# Mutating a minibinder against a bacterial deaminase domain protein

The target is a bacterial CMP/dCMP-type deaminase domain-containing protein.

Target sequence: MRPTWDQYFLRIAREVASRSVCLRHQIGAVIVRNKRILTAGYNGPPAGLKHCEARGGCLRDRKKIPSGTRLDEDYALHAEANALLQAALHGVSTDGATMYCTHGPCSLCAKLMINAGIKRVVSAKPYPNDFAAQLLCEAGVKQEEHT

Starting binder sequence: GIVEAFELLIAIAEREGDEDRADFFRNMADRYRAQVRREGELSEDDRAFWRRLLRIMFDALDATPDEEAEFERLQRQ

This is the structural model for those sequences.
């Protein structure tokens, strides 16, 4: 059975995620407009910084930080943020685009996507965040979950 | 190789009358060529990544058995 365009772009986001060297979660994102990929990103440390393996393990695990809490205490940037920053780096507008991600957004990434002009967010796996969902809803950003 | 695999994908999409898919494949081929221009010879990891993407793209098509055999041949180059 031929995949839908949404299924197709989510499969590509999963392949992007496979390039992440994160010890906890491999997360991938692609930004699409008019059936064309504008940019892509996966979670990982800022360019030039050591990844978690070179530092003797994940900071969050070493500090026993619960998943989904204190998200600024991590060396890695989120896949969505990296995809948006790649667009910025290369001078590509994301206005009117759809964000495809392997996981649902956190509240920080929701804010970034809103201000970047993202109009639709499609996720492969649930990553419940009531505040992120509220922000997206209030901004009129459509949020969908596809498997 | 990878360029020839993109050319095959585009040809199949055009034969099927799927212009949106053909345009998408052209866009992806352009991104591949741009990366090669910037970096020269791609790493094995980069080439493997592109081959995996090509597989996903090919699987979205109604390829004939001959086209499938040609794709497999091109993936090995």

All structures and mutation effects described here come from computation, and none has been measured in the laboratory.

## R21Y

Q: What happens when tyrosine replaces R21 in the binder's second helix?

A: The predicted effect is positive, and R21Y is carried forward. Arginine rests against the target's W5, whereas tyrosine also reaches its R2 and Y8. This broader packing probably outweighs the loss of a salt bridge between binder D62 and target R2.

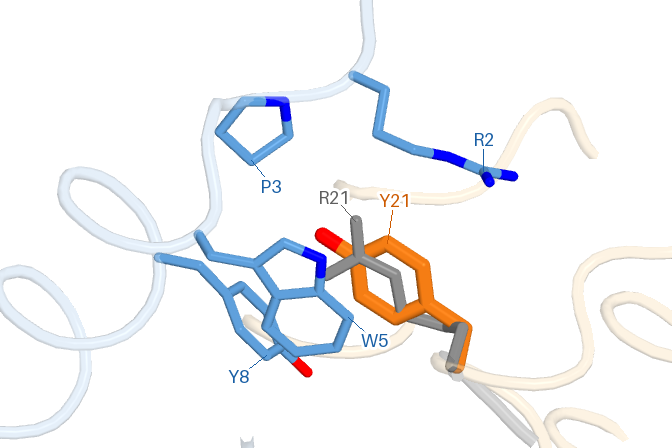
R21Y, with the old side chain in gray, the new one in orange, and target R2, P3, W5 and Y8 in blue. The close-ups each come from a single predicted structure, whose polar contacts are dashed; the text follows the consensus of the predictions, so the two can differ.

## D20E

Q: How does lengthening binder D20, in helix 2, to glutamate affect the R21Y design?

A: The predicted effect is neutral, so aspartate stays. Glutamate keeps the salt bridge to target K35, but trades packing on that lysine for a hydrogen bond to target W5, apparently an even exchange.

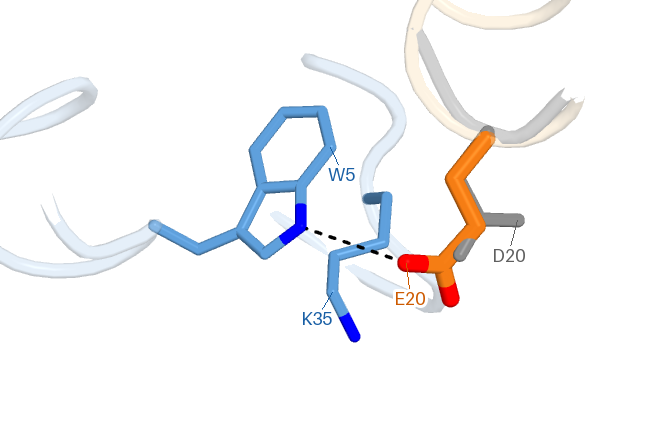
D20E beside target W5 and K35.

## L61R

Q: What does arginine do in place of the binder's loop residue L61?

A: It has a negative predicted effect and is dropped. Leucine only grazes target R2, while arginine presses against it, bringing like charges together. Repulsion is a plausible cause, though contacts also shift elsewhere: binder L53 gains packing on target I12, binder F24 loses target I12 and I37, and binder D20 stops packing against target K35.

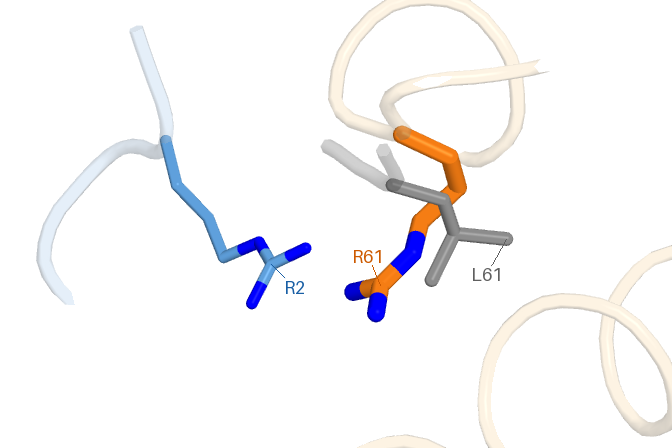
L61R next to target R2.

## N27S

Q: Binder N27, in helix 2, shrinks to serine. How does this variant fare?

A: The predicted effect is positive, and N27S joins R21Y in the best design so far. Asparagine brushes target R36 and I37, and serine brushes only R36. No new contact explains the gain, though a small side chain may fit more easily here.

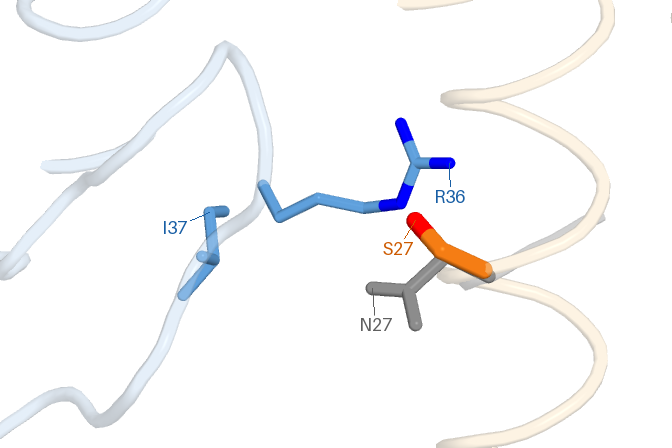
N27S with target R36 and I37.

## S27Q

Q: What if that new serine becomes glutamine?

A: Serine stays, because the predicted effect is negative. Glutamine lies against target R36 and hydrogen-bonds to the backbone of target I37. These added contacts do not explain the decline, but holding a long, flexible side chain in place may cost more than they return.

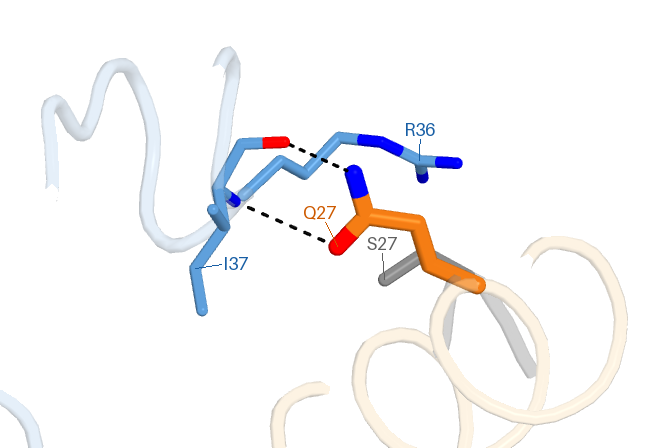
S27Q near target R36 and I37.

## F49W

Q: How does tryptophan compare with F49 in the binder's third helix?

A: Its predicted effect is negative, and phenylalanine is kept. Both rings sit against target E15, V16 and R19. Tryptophan adds a hydrogen bond to that glutamate's backbone, and binder D23 gains contact with target R36. The contacts reveal no penalty, but the larger ring may fit less comfortably.

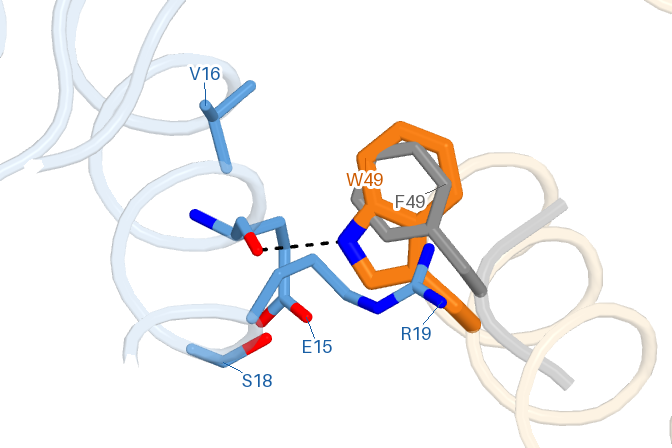
F49W with target E15, V16, S18 and R19.

## R52Q

Q: What follows from exchanging binder R52, in helix 3, for glutamine?

A: The predicted effect is strongly negative, so R52 remains. Arginine forms a salt bridge with target E15 and a hydrogen bond with target S18. Glutamine, shorter and uncharged, keeps only the packing against E15, which suggests that the polar interactions matter greatly.

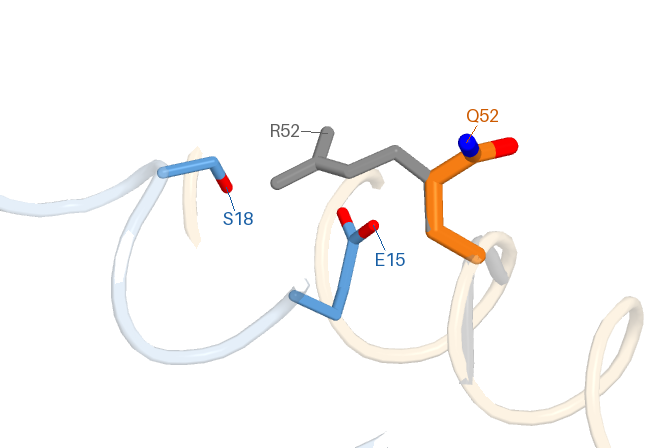
R52Q beside target E15 and S18.

## S27V

Q: Back in helix 2, how does the design respond to valine at binder S27?

A: The variant is discarded for a strongly negative predicted effect. Valine gains packing on target R36, but binder M28 loses its contact with target I37, as does binder M57 with target Y8. Valine branches close to the backbone, which may disturb how the helix sits.

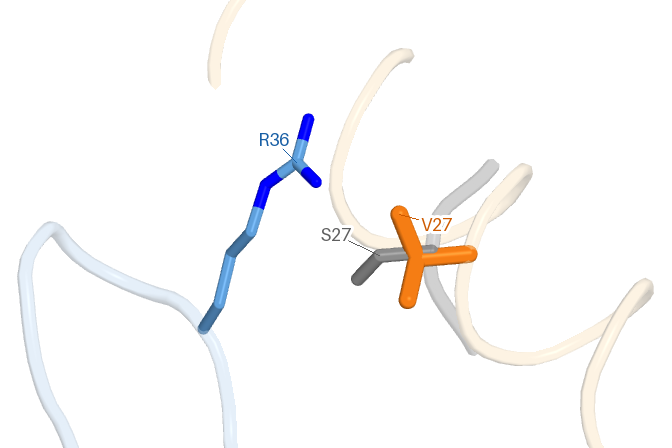
S27V next to target R36.

## D62L

Q: What is the result of putting leucine at the binder's loop position D62?

A: A negative effect is predicted, and aspartate stays. Either residue makes only glancing contact with target R2, so contacts leave the result unexplained. An acid may suit a loop near arginine better than a hydrophobic group does.

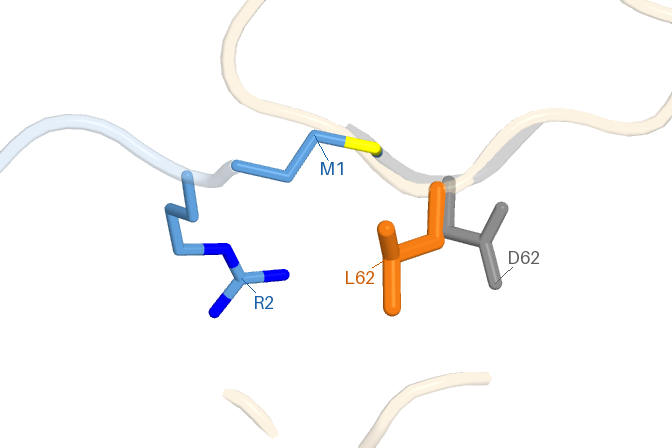
D62L with target M1 and R2.

## D46F

Q: Binder D46, in helix 3, becomes phenylalanine. What is the outcome?

A: The predicted effect is negative, and the mutation is set aside. A salt bridge to target R19 gives way to packing against the same residue. A bulky nonpolar ring seems a poorer neighbor for this arginine than an acidic side chain at this position.

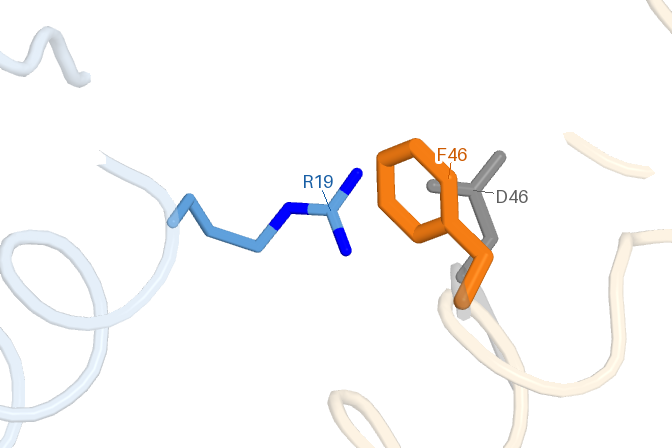
D46F beside target R19.

## A60L

Q: What happens when binder A60, in helix 3, grows into leucine?

A: The predicted effect is large and negative, so alanine is retained. Both residues make a backbone hydrogen bond to target R2 and nestle against target P3 and Y8. Binder L53 even gains contact with target I12. Nothing here explains the drop, although leucine may crowd a site sized for a methyl group.

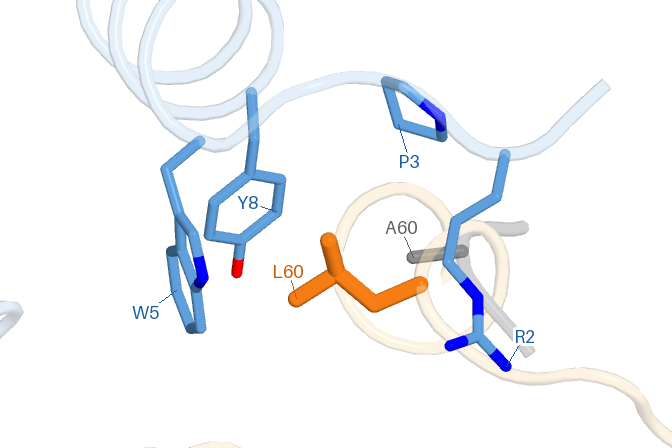
A60L among target R2, P3, W5 and Y8.

## D20A

Q: How does trimming binder D20, in helix 2, to alanine turn out?

A: This variant has a negative predicted effect and is not kept. The salt bridge and packing with target K35 disappear, leaving only a light touch on target W5. Since glutamate is tolerated here, the negative charge is probably what counts.

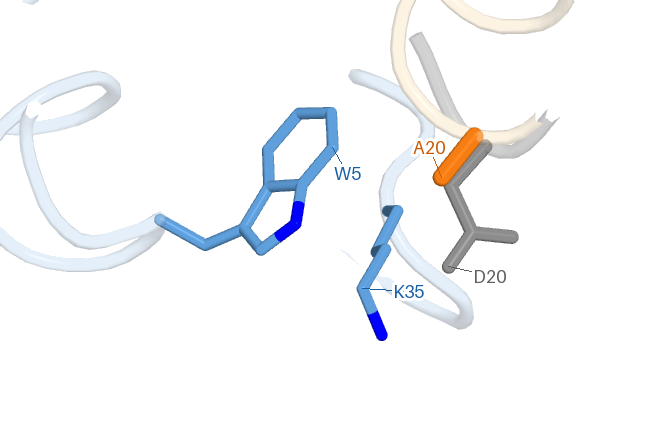
D20A near target W5 and K35.

## F49D

Q: What does aspartate do in place of binder F49, in helix 3?

A: Its predicted effect is strongly negative, and F49 stays. Phenylalanine covers target E15, V16 and R19, while aspartate cannot be placed reliably, so its contacts are unknown. Losing the ring's packing and adding an acid near target E15 are possible causes.

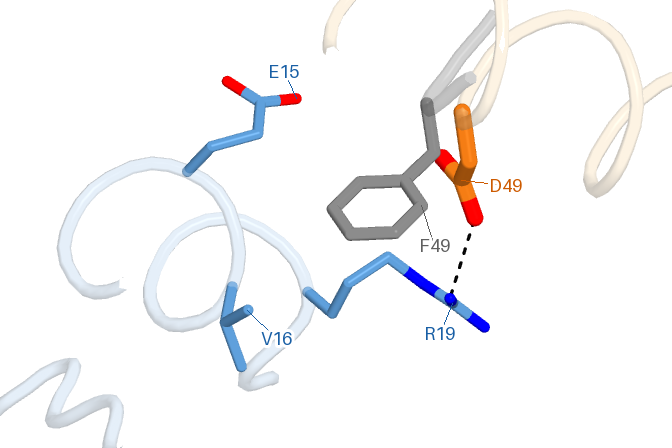
F49D with target E15, V16 and R19.

## F24H

Q: How does histidine compare with F24 in the binder's second helix?

A: The predicted effect is positive, so the best design so far now includes F24H. Phenylalanine contacts target W5, Y8, F9, I12 and I37. Histidine keeps the aromatic partners, gives up the isoleucines, and hydrogen-bonds to target Y8 and the backbone of target K35. Binder S27 and D62 also settle against target R36 and R2, respectively. A ring that can both pack and hydrogen-bond appears to suit this partly polar site.

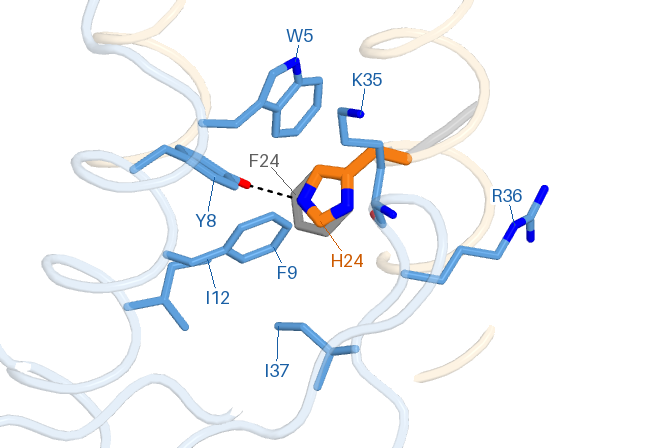
F24H among target W5, Y8, F9, I12, K35, R36 and I37.

## E16K

Q: What comes of reversing the charge of binder E16, in helix 1, with lysine?

A: The predicted effect is negligible, and glutamate is left in place. Its salt bridge to target R2 is lost, and lysine finds no lasting partner on the target. Binder D18 also pairs with that arginine, which may make the E16 bridge dispensable.

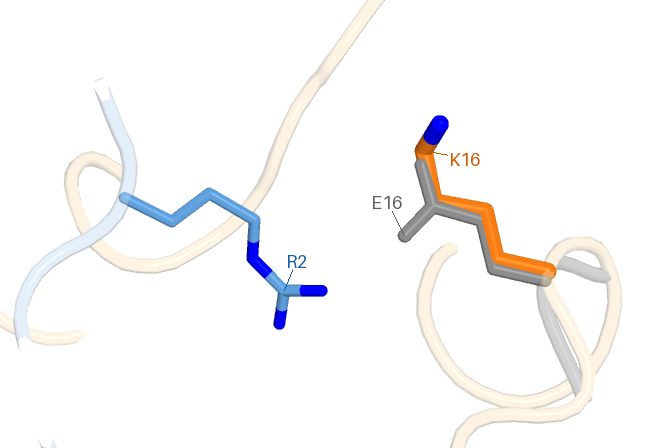
E16K with target R2.

## D46E

Q: What if binder D46, in helix 3, is extended to glutamate?

A: With an essentially neutral predicted effect, the mutation is not adopted. The salt bridge to target R19 fades to a faint contact. Taken with D46F, this suggests that an acidic or polar side chain matters more here than the bridge itself.

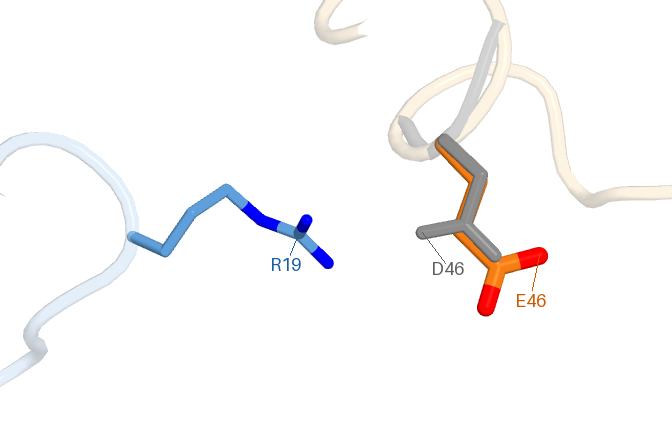
D46E near target R19.

## The resulting design and what the target wants

The best design overall carries R21Y, N27S and F24H. It is predicted to be far better than the start, and its interface is modelled with confidence.

Final binder sequence: GIVEAFELLIAIAEREGDEDYADHFRSMADRYRAQVRREGELSEDDRAFWRRLLRIMFDALDATPDEEAEFERLQRQ

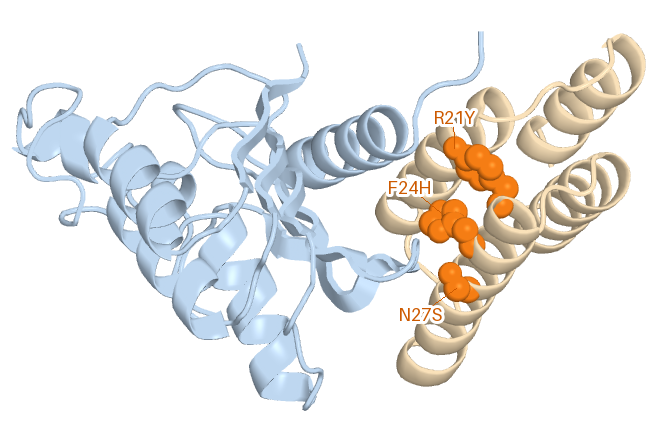
The final complex, with the target in pale blue, the binder in pale orange, and the side chains changed by R21Y, F24H and N27S as orange spheres.

On binder helix 2, the predictions favor rings with polar groups, Y21 and H24, against the target's aromatic patch of W5, Y8 and F9. At binder position 27 they prefer small serine to asparagine, glutamine and especially valine. Nearby, binder M28 meets target I37 and binder R31 hydrogen-bonds to the target strand's backbone, though neither is tested by mutation.

On binder helix 3, they favor phenylalanine at 49 over target E15, V16 and R19, arginine at 52 for target E15 and S18, and alanine at 60 against target P3 and Y8. Binder L53, I56 and M57, also untested, supply further packing.

Around this core, acids are preferred to the nonpolar residues tried at binder positions 20, 46 and 62, although not every salt bridge is needed, and D20 is no longer among the final contacts. The predictions argue against arginine at binder position 61, beside target R2, and against extra bulk at binder positions 27, 49 and 60, even when it adds contacts.